# Antibody recognition of a TonB C-terminal domain

The target was a TonB C-terminal domain-containing protein from Sphingomonadales, possibly represented here by a single domain. The site lay on a group of β-strands and neighbouring loops, where aromatic and small side chains were interspersed with arginines.

Target sequence: MAVRPSVRSGELNTAADFPTPPGGRQTRFGKSVTVSFTVTTDGRAKDCSVARSEVDAEATARVCPLVMQKIRFNPAKTADGTPVETRYGYRVDFRPG

Starting antibody Fv: VH: EVQLVESGGGLVQPGGSLRLSCAASGFKFYFDEMHWVRQAPGKGLEWVASIEISSGSTSYADSVKGRFTISADTSKNTAYLQMNSLRAEDTAVYYCARGPLAPDAYTNDPIDSLDYWGQGTLVTVSS VL: DIQMTQSPSSLSASVGDRVTITCRASQSVSSYVAWYQQKPGKAPKLLIYSNNRLESGVPSRFSGSRSGTDFTLTISSLQPEDFATYYCQQYYSYTWTFGQGTKVEIK

In silico complex, binder last:
């Protein structure tokens, strides 16, 4: 039995971390971007790519760099506690206020 | 629109083999987990197997280990379940389902769960 | 494997009743429990994930809660369309398991 990865630290701020699109931030509300990446044994994300996006190309393109820069993870582990690399994901929901 | 369609079910004798397919549309297949869940007639749900598409990493229920193999072909956006050494207790409707690999950025908790299911394909193992 | 022991196996209730279904995990599963509804002849439908998170499009009369390893699905005011079988499911480990199901019959 293995332990799944989890977020150790960090967060994204949909107001601060994303540029305002033409038409205003409200054009993103109720929509999301999901990215997928490898969590390394030292708790970093690498090889990140967009899995799904419902928003503009600018917001979409920023999620992977932001996750790799700002989010740290507890890696997956084998049953005896040895860290291993595995795929994981992150979903950013754009919400009002 | 996300859609999953299973096929390949049928009647097979004990000890036989069968290959199930799960054709996906409406999403990029290789960034997800795909799962097989079965339900024997009149019984509850039993998880069977999963594959993390991009890495090829697989997991199996103990009841099927060594007999069943889950795989995927990203060029066809299709997952497969190869079932060998079939037994009467493998008789069930087999569903495929999607399990997205994403924590919620708001809570940082995982949201991995089976959010879309196919309609199922019946496998009957009988002599 | 982590066992999910679900109770009751069946119940009957009237429209408007509050219904609770419980599921006990054989070990800690953190908050990684989902609940599914299945109507006869149909595939299961996700209702609740991550213990208490409502899936999009699911009525707010459904809710989930946790006390240690005990998980509860609550339907606050039962409706005729809620006749179904309900399953809990843990996804904490890489080998997932379901509860045995609870059949809800409407009087």

All structures and outcomes were computed, and no affinity measurement supports them. Residues are numbered sequentially along each chain, with no antibody numbering scheme. The prefixes H: and L: mark the binder's heavy and light chains, and unprefixed residues belong to the target. Each mutant was made from the running best and compared with it, beginning with the starting Fv, which could not be placed reliably on the target.

## The CDR-H3 loop

Predicted engagement of the target waned in the H:L101R, H:D104F mutant. These swaps made the loop more positive and added an aromatic ring, but the binding mode remained uncertain, so contacts could not explain the decline.

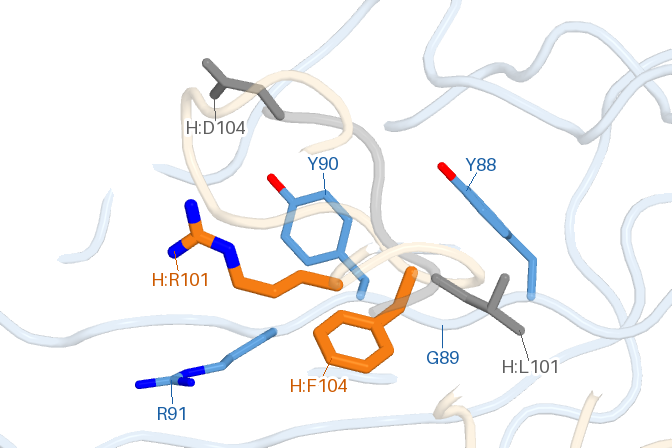
H:L101R and H:D104F near target Tyr88 to Arg91, with the old binder laid onto the new pose, old side chains in gray, new ones in orange and target residues in blue. These views use one predicted model apiece and draw its polar contacts as dashes; the text follows the consensus of the predictions, so the two can differ.

For the binder carrying H:L101F, the modelled association was on par with the running best. The phenylalanine kept the position hydrophobic but found no consistent partner on the target, and the swap was not retained.

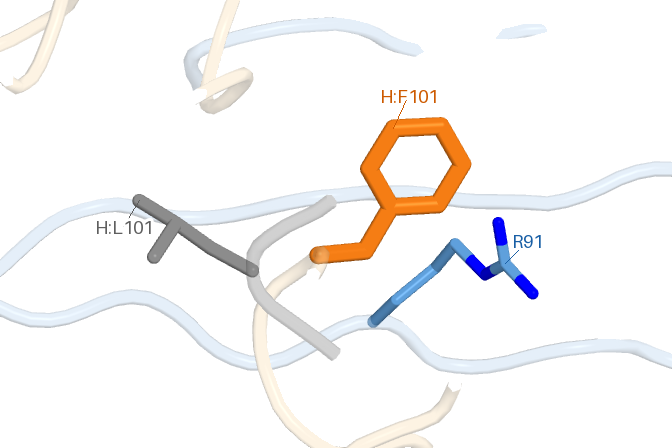
H:L101F with target Arg91, the old binder laid onto the new pose.

When H:Y106F was introduced, predicted binding was left essentially unchanged. Removing the hydroxyl did not settle the binding mode, and the starting Fv remained the running best.

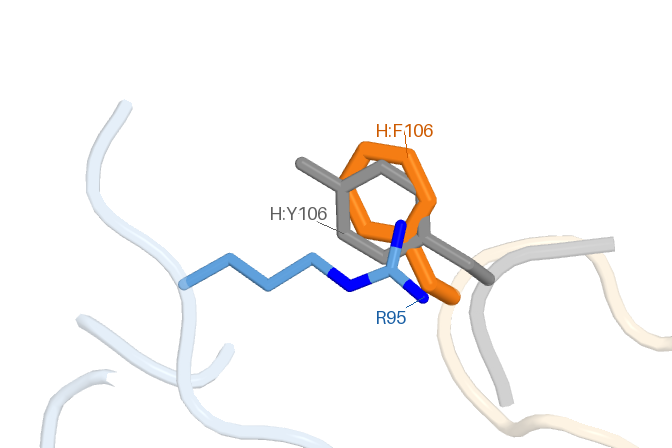
H:Y106F with target Arg95.

According to the structural model, H:A102Q, H:P103V and H:D104W together decreased binding. The loop lost a proline and gained bulk on either side of it, but no dependable arrangement emerged from which to assign a cause.

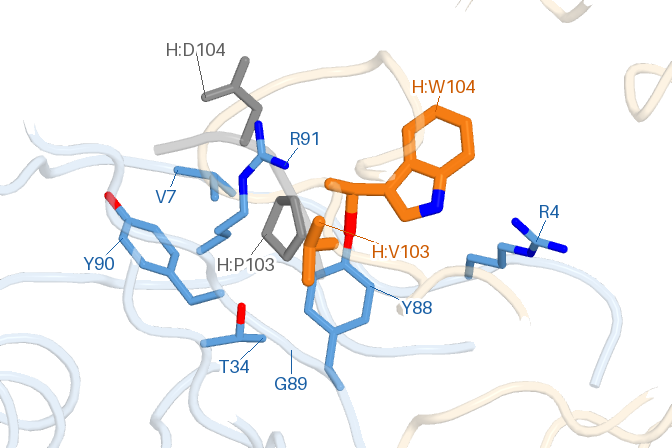
H:P103V and H:D104W with target Arg4, Val7, Thr34 and Tyr88 to Arg91.

Predicted engagement intensified greatly with H:P103V alone, which became the running best. The binder now had a defined placement, with H:Val103 resting against Val7, Tyr88 and Tyr90 and forming main-chain hydrogen bonds with Gly89 and Arg91. Proline lacks an amide hydrogen, whereas valine supplies one and favors an extended backbone, so the swap probably let CDR-H3 pair with the target strand. In the preceding mutant, one or both flanking swaps had evidently cancelled this benefit.

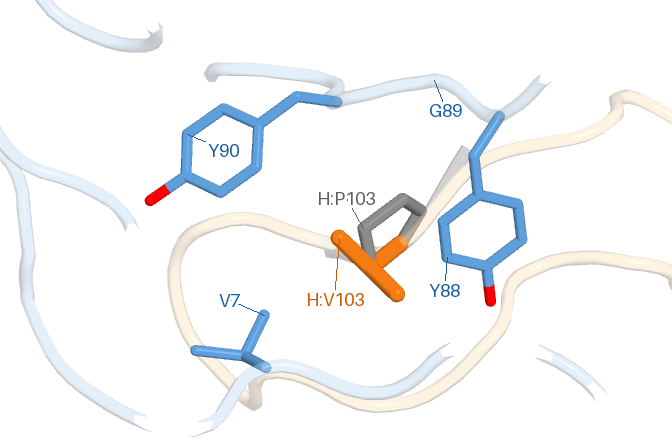
H:P103V with target Val7, Tyr88, Gly89 and Tyr90.

## The strand face and its charged margins

For the binder carrying H:F31L and H:P100A, the modelled association was strongly disfavored relative to the running best. H:Phe31, in CDR-H1, had covered Ser36 and Ala51, whereas leucine reached only Ser36. H:Pro100 had grazed Arg52; alanine did not, and H:Arg98 came against that residue instead. Either lost surface coverage or a looser CDR-H3 could have been responsible.

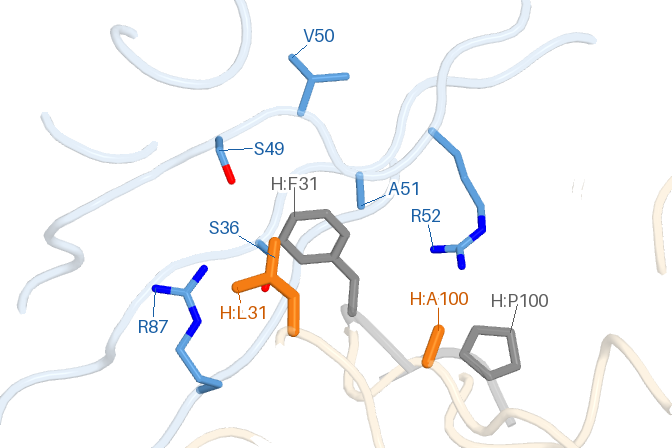
H:F31L and H:P100A with target Ser36, Ser49 to Arg52 and Arg87.

When H:A102Y was introduced, predicted binding was severely weakened. The alanine had fitted against Gly89 and Tyr90, and with tyrosine the binder could no longer be placed reliably. The ring was probably too large for a position so close to the target strand.

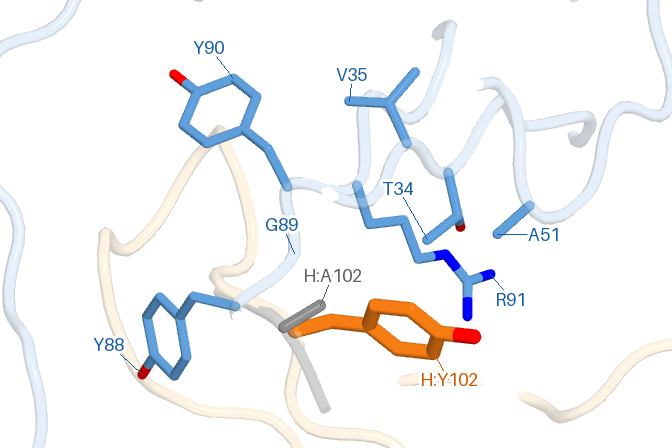
H:A102Y with target Thr34, Val35, Ala51 and Tyr88 to Arg91.

According to the structural model, H:D112N, L:V33L and L:Y91H together increased binding, and all were carried forward. The contacts did not account for this gain. The salt bridge from H:Asp112 to Arg4 gave way to a marginal asparagine contact, and L:His91 lacked the backbone hydrogen bond that L:Tyr91 had made to Arg4. Neither valine nor leucine at L:33 touched the target consistently.

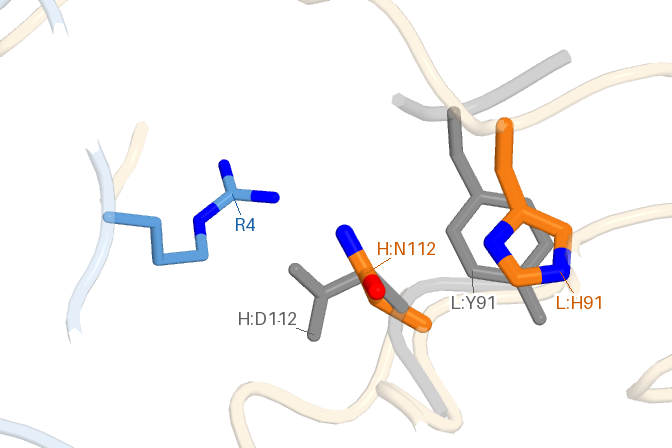
H:D112N and L:Y91H with target Arg4.

Predicted engagement waned sharply in the H:R98L, L:R53K, L:S56F mutant. The swaps removed the like-charge approaches of H:Arg98 to Arg52 and of L:Arg53 to Arg95, while L:Phe56 lay against Gly30, which serine had only brushed. H:Asp115 also gained a salt bridge to Arg91. These apparent benefits came with loss of the hydrogen bond from L:Tyr49 to Arg91, a possible but unproven cause of the decline.

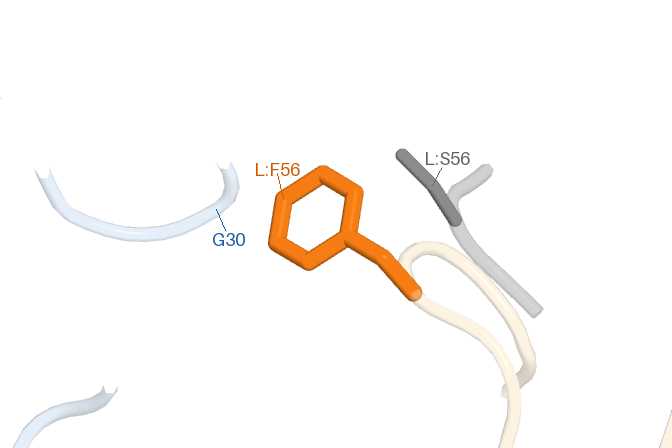
L:S56F with target Gly30.

For the binder carrying H:L101K, the modelled association was disfavored. Lysine preserved the leucine's contact with Tyr88 and its main-chain pairing with Gly89, and added a hydrogen bond to the Arg87 backbone, while H:Tyr106 reached Arg95. The penalty may have come from placing a positive charge on an arginine-rich surface, in keeping with the earlier mutant containing H:L101R.

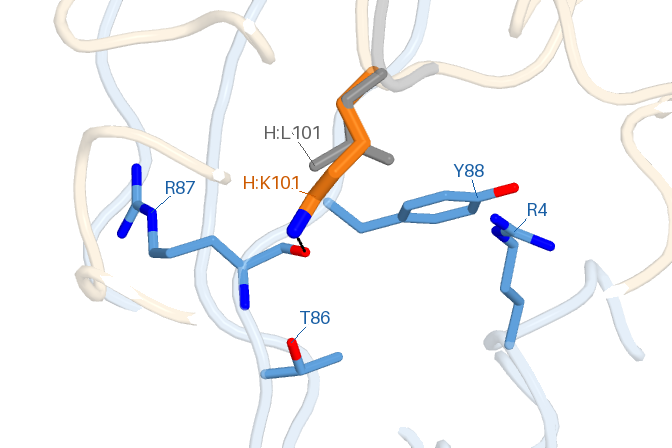
H:L101K with target Arg4, Thr86, Arg87 and Tyr88.

When H:D104Y, H:A105S and L:Y94F were introduced, predicted binding was greatly weakened. H:Tyr104 lay against Arg91 and Asp93, ending the aspartate's like-charge approach to Asp93. H:Ser105 kept the alanine's contacts with Tyr90, Arg91 and Val92 and added a hydrogen bond to the Arg91 backbone. L:Phe94 stayed against Ala2 and Arg4 but lost the tyrosine's hydrogen bond to the Arg4 backbone, and the bond from L:Tyr49 to Arg91 also disappeared. These losses may have outweighed the gains.

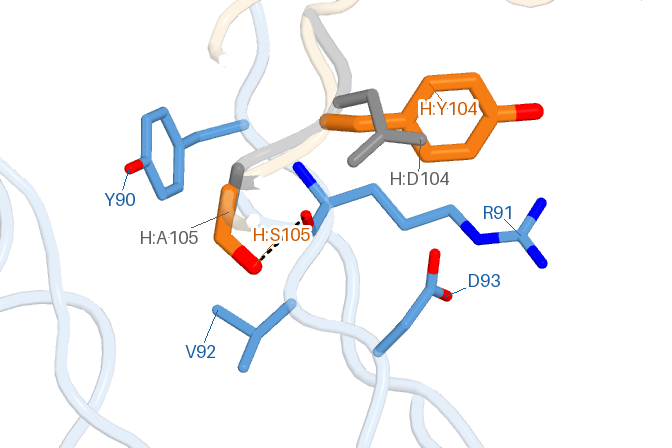
H:D104Y and H:A105S with target Tyr90, Arg91, Val92 and Asp93.

According to the structural model, H:E52Y, H:A102E and H:D104H together decreased binding. In CDR-H2, H:Tyr52 turned faint contacts into packing against Met1 and Thr86 and a hydrogen bond to the Arg87 backbone. H:His104 hydrogen-bonded to Asp93, and H:Glu102 formed salt bridges with Arg52 and Arg91. However, the alanine's contact with Tyr90 was lost, as was the salt bridge from H:Asp32 to Arg52, suggesting that the new interactions displaced more useful ones.

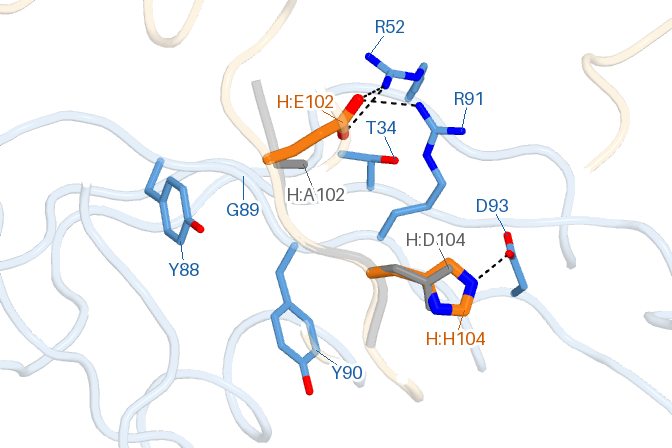
H:A102E and H:D104H with target Thr34, Arg52, Tyr88 to Arg91 and Asp93.

Predicted engagement fell steeply in the H:F31H, H:D32V, L:R53Q mutant. H:His31 hydrogen-bonded to Ser36 but left Ala51, and H:Val32 could not replace the aspartate's salt bridge to Arg52. L:Gln53 exchanged a like-charge approach to Arg95 for a hydrogen bond, which apparently did not offset the losses in CDR-H1.

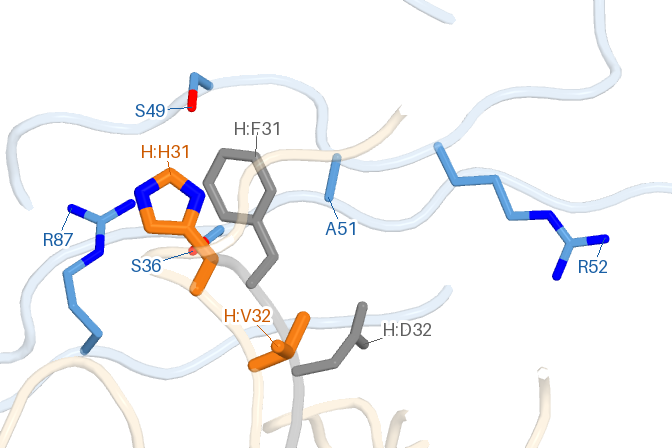
H:F31H and H:D32V with target Ser36, Ser49, Ala51, Arg52 and Arg87.

## The N-terminal segment and the adjoining sheet

For the binder carrying H:N108G and L:W96Y, the modelled association was favored, and this mutant became the running best. H:Asn108 had leaned against Val7, whereas glycine formed a main-chain hydrogen bond with it, perhaps through its greater backbone freedom. L:Tyr96 hydrogen-bonded to Arg4, which tryptophan had not steadily reached. H:Pro110 and H:Asn112 also closed around Arg4, although H:Glu33 lost its salt bridge there, and H:Asp115 paired with Arg91. The gain could not be divided between the swaps.

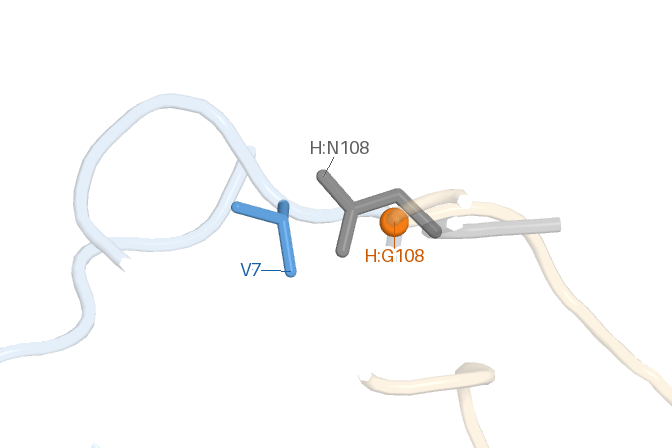
H:N108G with target Val7.

When H:F31Q was introduced, predicted binding was markedly weakened. Glutamine hydrogen-bonded to Ser36 and reached Arg87 and Tyr88 but, like leucine and histidine, gave up Ala51. H:Ala102 also left Tyr90, and H:Asp115 left Arg91. This isolated swap suggested that phenylalanine's broad, nonpolar ring suited the shallow Ser36–Ala51 patch better than a polar group did.

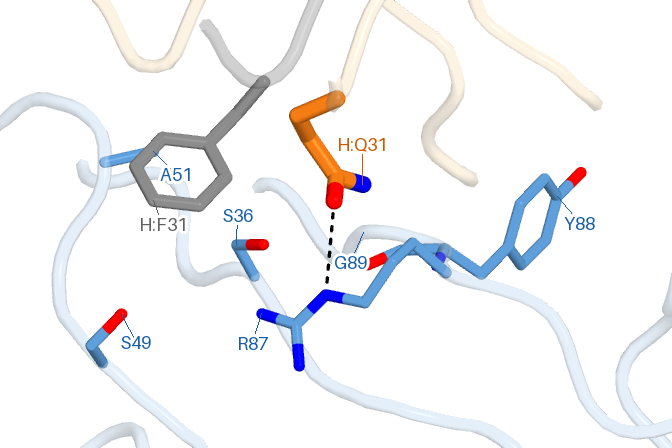
H:F31Q with target Ser36, Ser49, Ala51, Arg87, Tyr88 and Gly89.

According to the structural model, H:R98G greatly decreased binding. Glycine removed the like-charge approach to Arg52, but the hydrogen bond from L:Tyr49 to Arg91 was lost, as in the mutant containing H:R98L. So was a backbone bond to Arg4 that L:His91 had by then acquired. H:Arg98 may therefore have supported the base of CDR-H3, a role more valuable than any repulsion it caused.

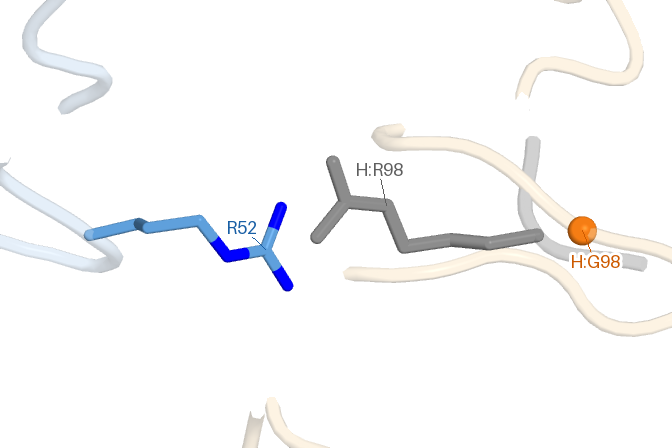
H:R98G with target Arg52.

Predicted engagement waned considerably in the H:D104Y, L:Y92K mutant. H:Tyr104 replaced the like-charge approach to Asp93 with packing and hydrogen-bonded to Arg95, but L:Lys92 lost the backbone bond that tyrosine had made to Arg4. H:Gly108 also released Val7, H:Pro110 left Arg4 and H:Ala102 left Tyr90. A loosened hold on the target's N-terminal segment was a plausible cause.

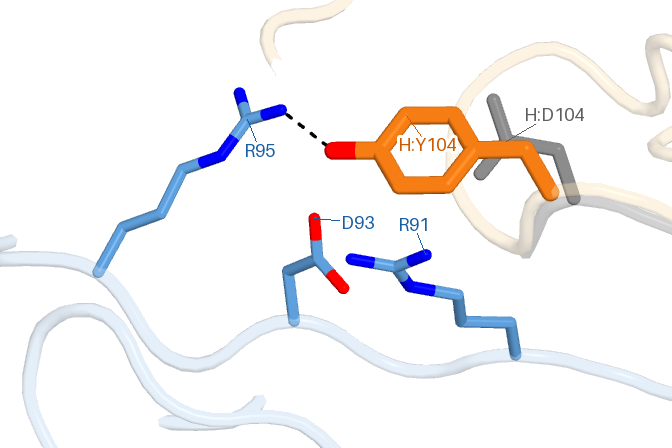
H:D104Y with target Arg91, Asp93 and Arg95.

For the binder carrying H:I111N and L:Y96Q, the modelled association was disfavored. H:Ile111 had lain against Arg91, whereas asparagine only skimmed Tyr88, and L:Gln96 lost the tyrosine's hydrogen bond to Arg4. Arg91 also lost H:Asp115 and L:Tyr49 as partners, so weaker enclosure of both arginines probably contributed.

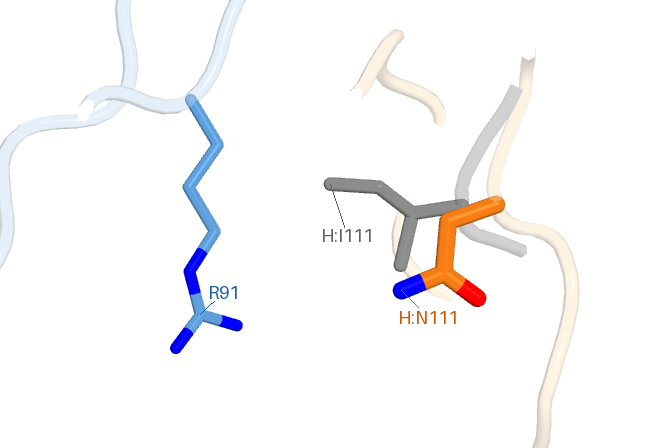
H:I111N with target Arg91.

## The assembled interface

The best design overall carried H:P103V, H:N108G, H:D112N, L:V33L, L:Y91H and L:W96Y. It was predicted to bind far better than the starting Fv, and its interface was modelled with confidence.

Final Fv: VH: EVQLVESGGGLVQPGGSLRLSCAASGFKFYFDEMHWVRQAPGKGLEWVASIEISSGSTSYADSVKGRFTISADTSKNTAYLQMNSLRAEDTAVYYCARGPLAVDAYTGDPINSLDYWGQGTLVTVSS VL: DIQMTQSPSSLSASVGDRVTITCRASQSVSSYLAWYQQKPGKAPKLLIYSNNRLESGVPSRFSGSRSGTDFTLTISSLQPEDFATYYCQQHYSYTYTFGQGTKVEIK

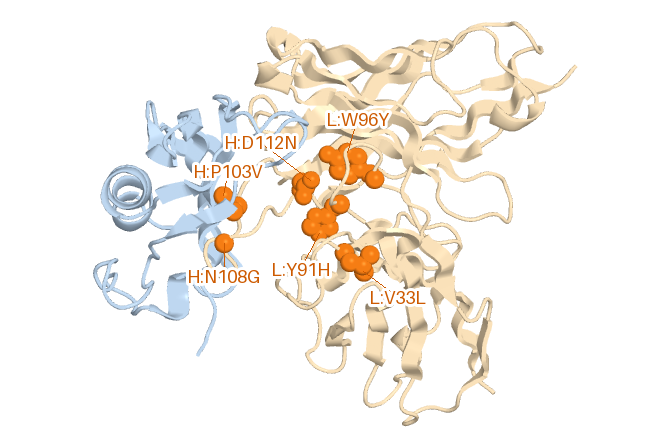
The final complex, with the target in pale blue, the binder in pale orange and side chains that differ from the start as orange spheres.

Above all, the predictions favored a CDR-H3 able to pair its backbone with Gly89 and Arg91. Compact nonpolar side chains served this arrangement: leucine at H:101, alanine at H:102 and H:105, and valine in place of proline at H:103. Beside it, they favored phenylalanine at H:31 over Ser36 and Ala51, and arginine at H:98.

The remaining preferences rested on combined swaps or on contacts alone. Arg52 was met by H:Asp32, and Arg91 by H:Ile111, H:Asp115, L:Tyr49 and L:Glu55. H:Gly108 paired with Val7, while Arg4 was held by H:Pro110, H:Asn112, the backbone of L:His91 and L:Tyr92, and tyrosines at L:94 and L:96.

The predictions argued against bulk at H:102, positive charge at H:101 and smaller or polar residues at H:31. Every mutant with an aromatic residue at H:104 also fared worse, although that swap was never isolated. Relieving a like-charge pair or adding a hydrogen bond was generally not rewarded when established contacts were lost along the way.